A binder for this site on a DUF4402 domain-containing protein from unclassified Oleiphilus faces a mixed chemical problem. The surface is built largely from strands, where small nonpolar side chains lie among hydroxyl groups and a pair of carboxylates. A nanobody must cover the nonpolar parts without leaving the polar groups short of partners. All structures and binding effects described here are inferred by computation, not observed.

Target sequence: MKNVFKKAAIATTLVSGLGAGMAHADTFQALLQIVEPLQLTENTQMNLGQIDPSADAVTCTLAAGGARSGTGCFDAATNGVEGVIDVAGTDGLTFDITLGQSSSNGMTFVPAMIDNGEAALSLTGVTLQAAHQLTLGGTLTVDNATTAAAAAATATSIDYDVSVVYN

Starting nanobody: QVQLQESGGGLVQPGGSLRLSCAASGTTRLIIAMGWYRQAPGKERELVASILFTGTADYAESVEGRFTISRDNVKNTLYLQMNSLKPEDTAMYYCRDEFLGSWGQGTQVTVSS

Structure prediction before any mutation:
Amino acid sequence: MKNVFKKAAIATTLVSGLGAGMAHADTFQALLQIVEPLQLTENTQMNLGQIDPSADAVTCTLAAGGARSGTGCFDAATNGVEGVIDVAGTDGLTFDITLGQSSSNGMTFVPAMIDNGEAALSLTGVTLQAAHQLTLGGTLTVDNATTAAAAAATATSIDYDVSVVYN
Amino acid sequence: QVQLQESGGGLVQPGGSLRLSCAASGTTRLIIAMGWYRQAPGKERELVASILFTGTADYAESVEGRFTISRDNVKNTLYLQMNSLKPEDTAMYYCRDEFLGSWGQGTQVTVSS
């Protein structure tokens, strides 16, 4: 990062021979670092696969590696796709990650991320790496089977939130 | 790594009840989704019930109304209350972390007169 601010020292003209002292001025530098804002970019869109709205409370869980389970997974032997989100910012700083659920069309999606082989809904104090990635899955619940089935012609997605903040 | 250990299986008469437990260790994190599966001799392992950390429960049709899945989020322990047991429920029962895909070793349930 190049310096963003410069101060010029203005050297005042010397007044010679009038009993005044000589003026001296120097320029010094203050160090700074501008922190890059955190940015999220979707690398791979999460795909929950086909959902069977057979009854209230059925679920479909998208696991690490894309496997699916639950009576709400239509053709559960077929994998979905885990989501991947790129995180950019100032490498080496620490940040927090929080996932947010969403409800739509009689369904609720609760996202989860994989961290060092374990599931998490939130992480604190994560050190930002170069090319940092979040790997995501989660559980879809059919809250109301009639409403979910009625959305079959129109619903192609459900939202989830990813929030990041420096410590 | 998350490690799962089932207990509570045994021999029971038709119409009887059993309560299975699955203790999770090797993590302090909340396990997001857990499930019970079963495998009878010569059959594929099948989902019995699953439960999200919120308490939302999903049941296979064959056990709905007879089995109740529950969990203790503080202890990371999964339970299966099995009532009105039938000979068809005879199987090895397994606990699974649904998000990570890890399995317990299983506990045998035998329903016989």

Numbering is sequential along each chain, with no antibody scheme. Substitutions are always in the binder, and the residues they contact are always the target's. Each round modifies the best design so far, called the reference.

## Round 1: positions 56, 99 and 100

Thr56→Glu alters a CDR2 residue that grazes the target, while Phe99→Tyr and Leu100→Thr alter CDR3. Phe99 nestles among target residues including Ala63, Ala112 and Ile114, and Leu100 rests on Gly117 and Glu118.

Predicted affinity is far lower, and no reliable complex emerges. Adding polar groups at nonpolar contacts may be costly, but the three effects cannot be separated.

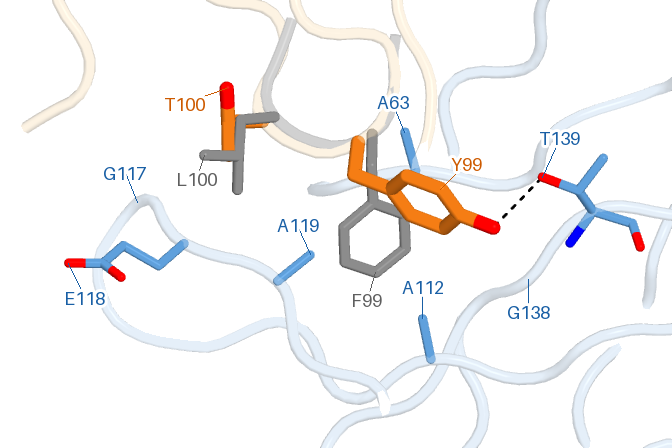
Phe99→Tyr and Leu100→Thr, with old side chains gray, new ones orange, and target residues such as Ala112 and Glu118 blue. Only one of the repeated predictions is pictured each time, with dashes for its possible hydrogen bonds; the text follows the consensus of the predictions, so the two can differ.

## Round 2: positions 52, 99 and 100

Leu52→Asp replaces a CDR2 side chain lying against the target's Thr139. Phe99→Ile and Leu100→Gly revisit the CDR3 pair.

The variant ranks far lower, with its placement uncertain. Charge at a packing position and the loss of leucine's side chain at 100 could both contribute.

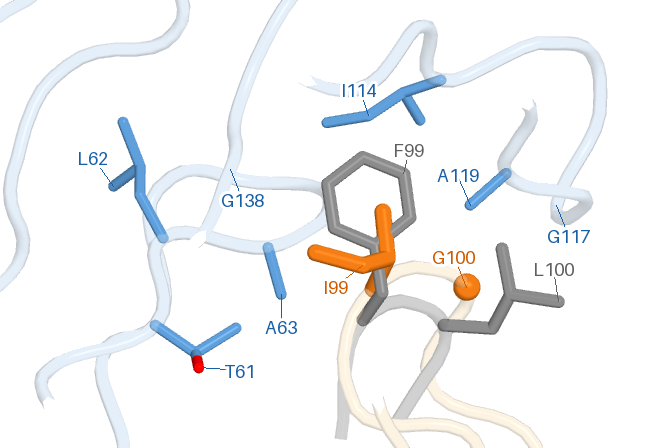
Phe99→Ile and Leu100→Gly near target Ala63, Ile114 and Gly117.

## Round 3: position 98

Glu98→Arg reverses the charge of a CDR3 residue that hydrogen-bonds to the target's Ser69.

This substitution alone brings a large predicted loss and leaves no dependable binding arrangement. Arginine is longer and cannot accept a hydrogen bond as a carboxylate does, so it probably fits this spot poorly.

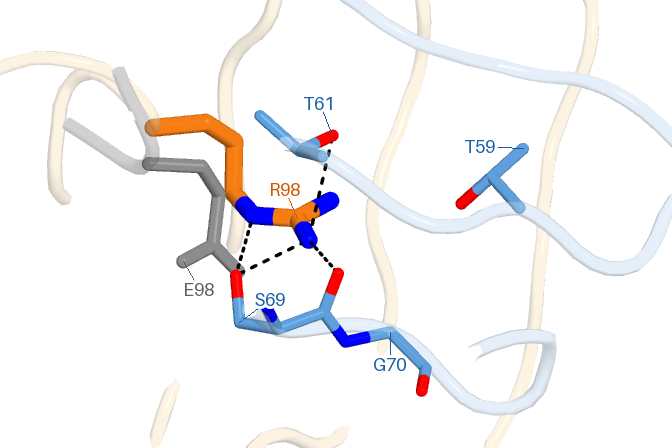
Glu98→Arg beside target Thr61, Ser69 and Gly70.

## Round 4: position 32

Ile32→Phe enlarges a CDR1 residue that contacts the target's Leu121.

Predicted affinity is higher, and the variant becomes the reference. The ring keeps Leu121 and adds Val110, Pro111, Ala112, Gly138 and Thr139. In this setting, covering more of that largely nonpolar patch probably explains the gain.

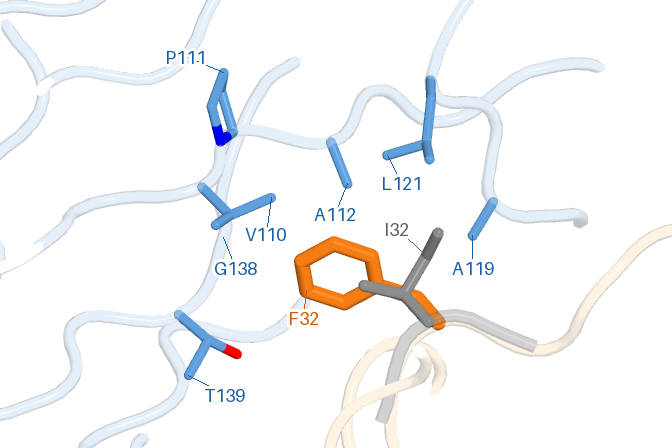
Ile32→Phe among target Val110, Ala112, Leu121 and Thr139.

## Round 5: position 26

Gly26→Asn adds a side chain in CDR1, where glycine only brushes the target's Glu118.

The ranking is essentially unchanged, so the reference stays. Asparagine is equally peripheral and apparently finds nothing useful to hold.

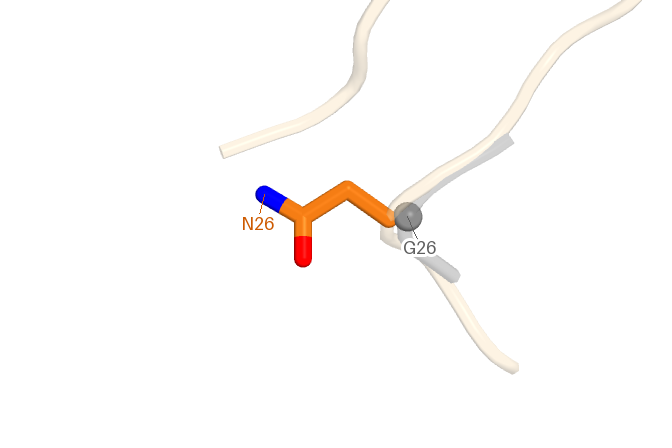
Gly26→Asn, with no target residue near enough to draw.

## Round 6: positions 29, 58 and 98

Arg29→Met, Asp58→Gln and Glu98→Leu remove three charges. In CDR1, Arg29 forms salt bridges with the target's Asp115 and Glu118. In CDR2, Asp58 hydrogen-bonds to Thr59 and Thr71, including their backbones, while Glu98 engages Ser69.

The set is predicted to impair binding severely, and no trustworthy complex results. Disturbing three polar anchors at once is the likely cause, though their shares are unknown.

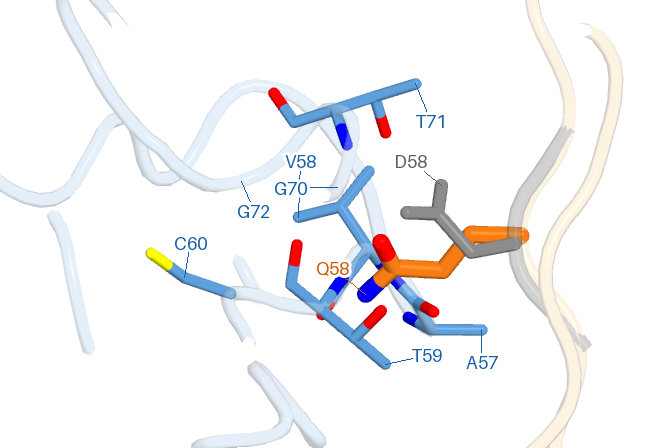
Asp58→Gln near target Thr59 and Thr71, with the variant laid onto the earlier design's pose.

## Round 7: positions 29, 33 and 52

Arg29→Leu removes the partner of the target's two carboxylates. Ala33→Lys lengthens a CDR1 residue skimming Thr61 and Thr139, and Leu52→Tyr puts a ring where leucine meets Thr139.

A large predicted loss follows, without a settled orientation. Leucine cannot form salt bridges, and the two larger side chains may crowd the interface.

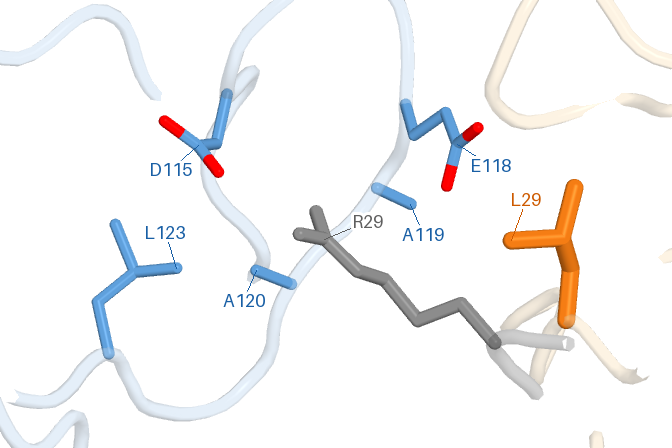
Arg29→Leu near target Asp115 and Glu118, superposed on the earlier design's pose.

## Round 8: positions 53, 56 and 99

Phe53→Tyr adds a hydroxyl to a CDR2 ring lying on the target's Val110 and Leu121. Thr56→Val removes one from a residue just reaching Ala57, Thr59 and Thr141. Phe99→Leu shrinks the side chain beside Ala112 and Ile114.

Together they are predicted to improve binding, and all enter the reference. Tyr53 keeps both partners, and Val56 settles against Thr141. Leu99 gives up Ala63 and Met113 but retains Ala112, Ile114, Ala119, Gly137 and the backbone hydrogen bond to Ala64. A better nonpolar fit is plausible, although no single substitution can be credited.

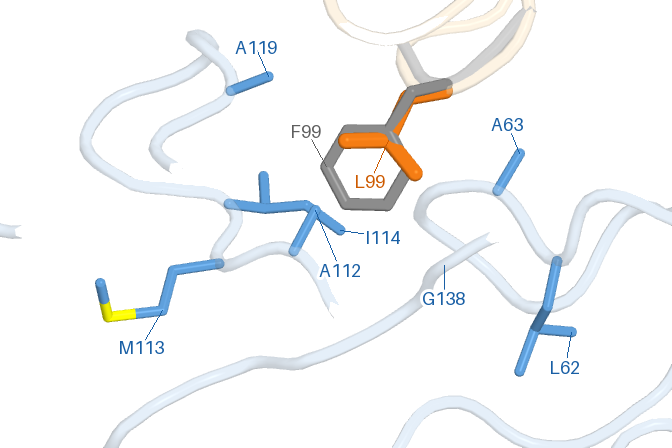
Phe99→Leu among target Ala63, Ala112, Ile114 and Ala119.

## Round 9: positions 29, 32 and 53

Arg29→Phe replaces the salt-bridging residue. Phe32→Ile and Tyr53→Phe restore the starting residues at two positions contacting the target's Val110 and Leu121.

This design ranks far lower. Phe29 lies against Glu118, Ala120 and Leu123, Ile32 covers Ala119 to Leu121, and Phe53 keeps the same partners. Both restored residues have served in well-defined complexes, so suspicion falls mainly on the lost salt bridges.

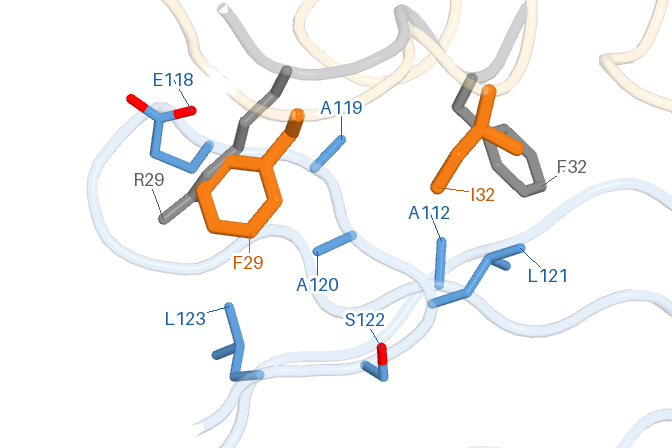
Phe32→Ile and Arg29→Phe near target Glu118, Ala120, Leu121 and Leu123.

## Round 10: positions 32, 53 and 58

Phe32→Trp enlarges one ring on the target's Val110 and Leu121, and Tyr53→Gly deletes the other. Asp58→Arg reverses the charge facing Thr59 and Thr71.

Predicted affinity falls steeply, and the binder has no clear placement. Arginine cannot accept aspartate's hydrogen bonds, and glycine probably leaves nonpolar surface uncovered.

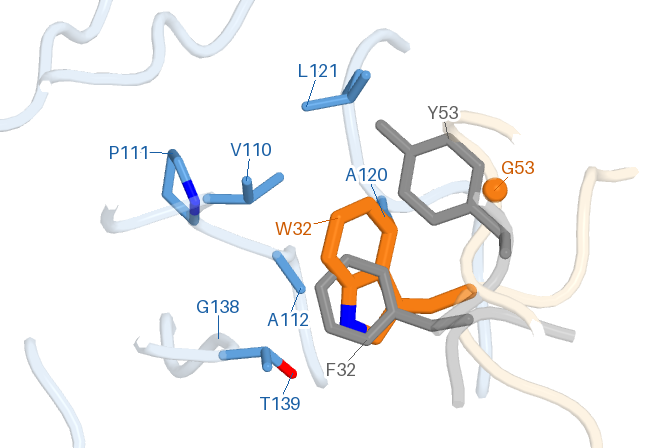
Phe32→Trp and Tyr53→Gly near target Val110, Leu121 and Thr139.

## Round 11: positions 32, 53 and 98

Phe32→Ile and Tyr53→Val take both rings off the target's Val110 and Leu121, while Glu98→Arg changes the partner of Ser69.

The result is a large predicted loss with no credible complex. Arg98 was enough to do this in round 3, so we learn little about the other two.

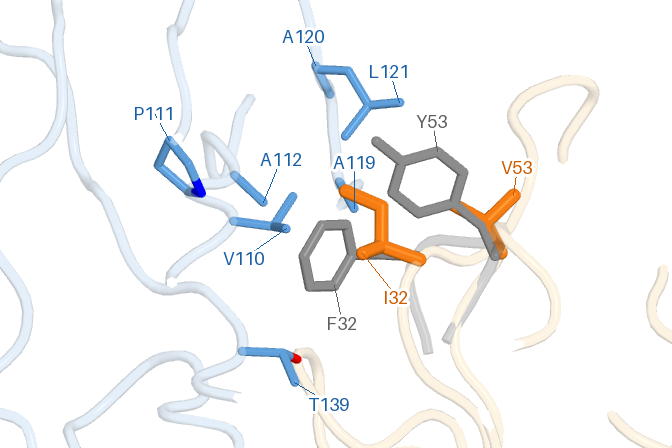
Phe32→Ile and Tyr53→Val near target Val110 and Leu121, overlaid on the earlier design's pose.

## Round 12: positions 32, 53 and 99

Phe32→Tyr and Tyr53→Lys add polarity over the target's Val110 and Leu121. Leu99→Ile moves the branch point of the side chain contacting Ala112 and Ile114.

The variant ranks well below the reference. Tyr32 retains only Val110 and Thr139, and Lys53 hardly reaches Leu121. Ile99 trades Ile114 and Gly137 for Thr61 and Gly138. Leaving Leu121 almost uncovered is a plausible reason for the drop.

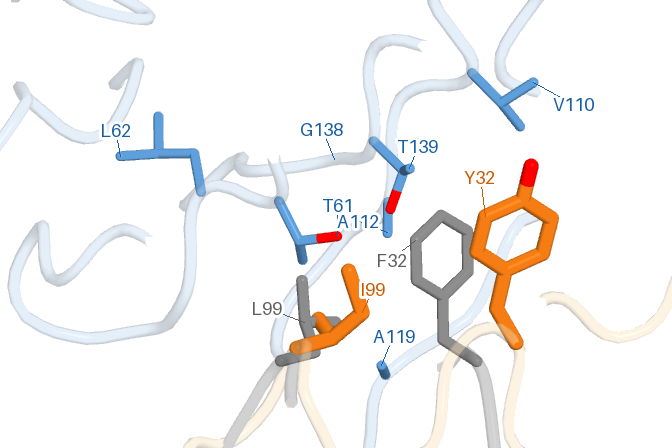
Leu99→Ile and Phe32→Tyr near target Thr61, Val110, Ala112 and Thr139.

## Round 13: positions 29, 32 and 99

Arg29→Val removes the charge facing the target's Asp115 and Glu118. Phe32→Trp and Leu99→Val enlarge and shorten, respectively, two side chains that share Ala112.

Binding is predicted to be greatly impaired, and the geometry is unresolved. The missing salt bridges may suffice, though poor size matching could add to the loss.

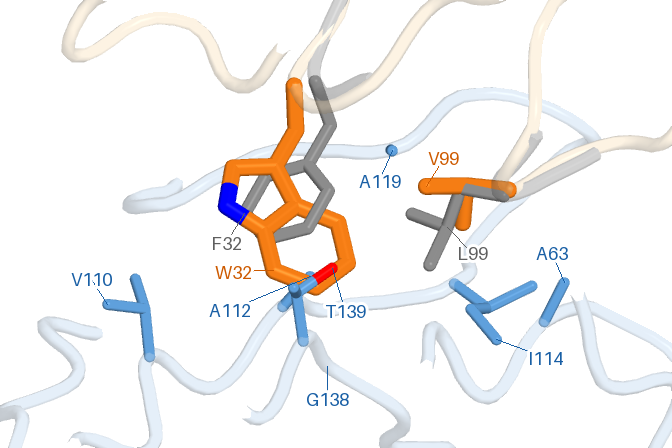
Phe32→Trp and Leu99→Val near target Val110, Ala112 and Ile114.

## Round 14: position 57

Ala57→Leu enlarges a CDR2 residue that only grazes the target's own Ala57.

Predicted affinity holds about level, and the substitution is not kept. Leucine makes the same marginal contact, so its extra bulk probably goes unused.

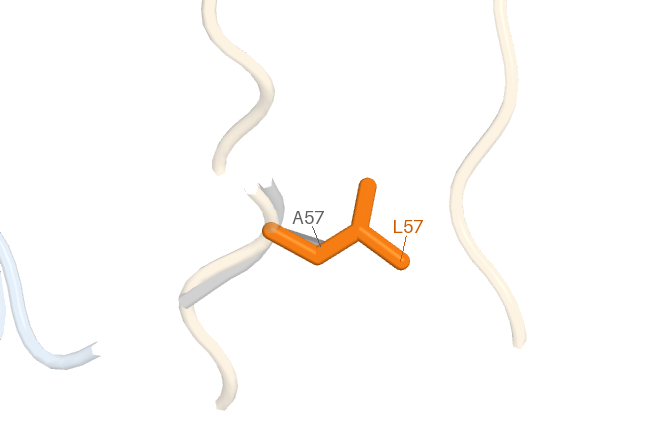
Ala57→Leu, with no target residue within drawing range.

## Round 15: positions 32, 34 and 54

Phe32→Ile withdraws the ring from the target patch around Val110, Ala112 and Leu121. Met34→Phe in CDR1 and Thr54→Asn in CDR2 change residues with no persistent target contact.

The combination ranks higher and becomes the reference. Ile32 covers Ala119, Ala120 and Leu121, while Phe34 and Asn54 stay off the target. Elsewhere, Arg29 gains Ala120, and Glu98 and Leu99 gain Thr61. Tyr53 loses Val110, and Leu99 loses Ile114 and Gly137.

These contacts do not clearly explain the gain. Phenylalanine outranked isoleucine in round 4, so the preference at 32 may depend on its neighbours, or the other substitutions may compensate by reshaping the loops.

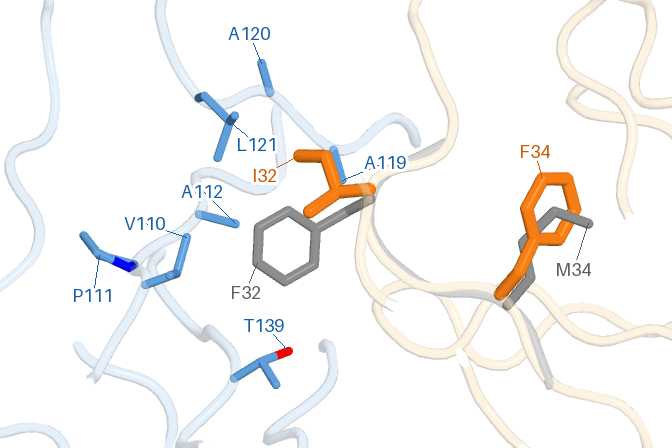
Phe32→Ile and Met34→Phe, with target Val110, Ala119, Ala120 and Leu121.

## Round 16: positions 32, 58 and 100

Ile32→Glu puts a charge against the target's Ala119 to Leu121. Asp58→Asn neutralizes the partner of Thr59 and Thr71, and Leu100→Ile reshapes the side chain on Ile114, Gly117 and Glu118.

Predicted affinity is much lower, with no convincing complex. Burying a carboxylate is probably costly, and asparagine may weaken the hydrogen bonds at 58.

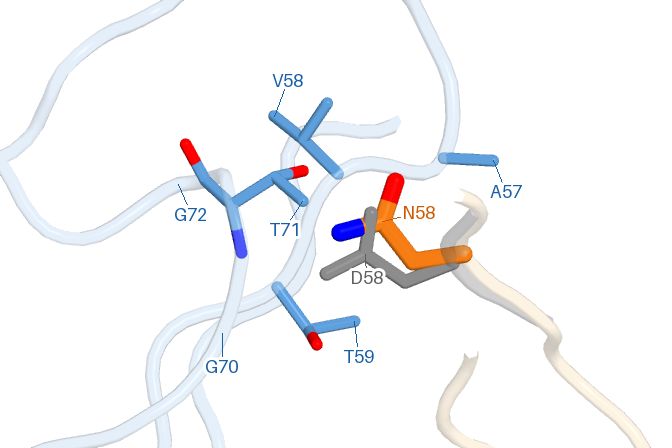
Asp58→Asn near target Thr59 and Thr71, placed on the earlier design's pose.

## What this target wants

The best design overall comes from round 15. It ranks far above the start and has a confidently predicted interface. It carries Met34→Phe, Phe53→Tyr, Thr54→Asn, Thr56→Val and Phe99→Leu, with position 32 back at isoleucine.

Final nanobody: QVQLQESGGGLVQPGGSLRLSCAASGTTRLIIAFGWYRQAPGKERELVASILYNGVADYAESVEGRFTISRDNVKNTLYLQMNSLKPEDTAMYYCRDELLGSWGQGTQVTVSS

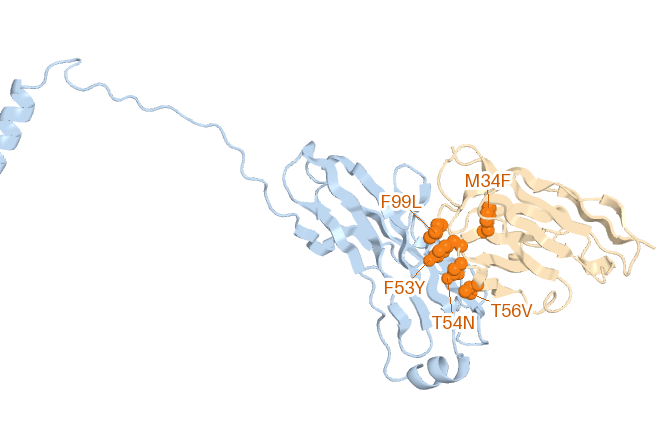
The final complex, with the target pale blue, the binder pale orange, and side chains that differ from the start as orange spheres.

The predictions favor keeping three charged binder residues: Arg29 for the target's Asp115 and Glu118, Asp58 for Thr59 and Thr71, and Glu98 for Ser69. Every variant replacing one ranks far lower, although only Glu98→Arg is tested alone.

Between these anchors, they favor nonpolar packing: isoleucine or phenylalanine at 32 and an aromatic ring at 53 to cover the target's Leu121, leucine at 52 against Thr139, and valine at 56 against Thr141. In CDR3, Leu99 suits the surface around Ala112 and Ala119 while its backbone bonds to Ala64, and Leu100 covers Ile114, Gly117 and Glu118. Most of these preferences rest on combined substitutions.

Enlarging peripheral binder positions 26 and 57 brings no predicted benefit. The predictions argue against neutralizing or reversing the anchors, placing charges at the packing positions, and cutting those side chains down to glycine.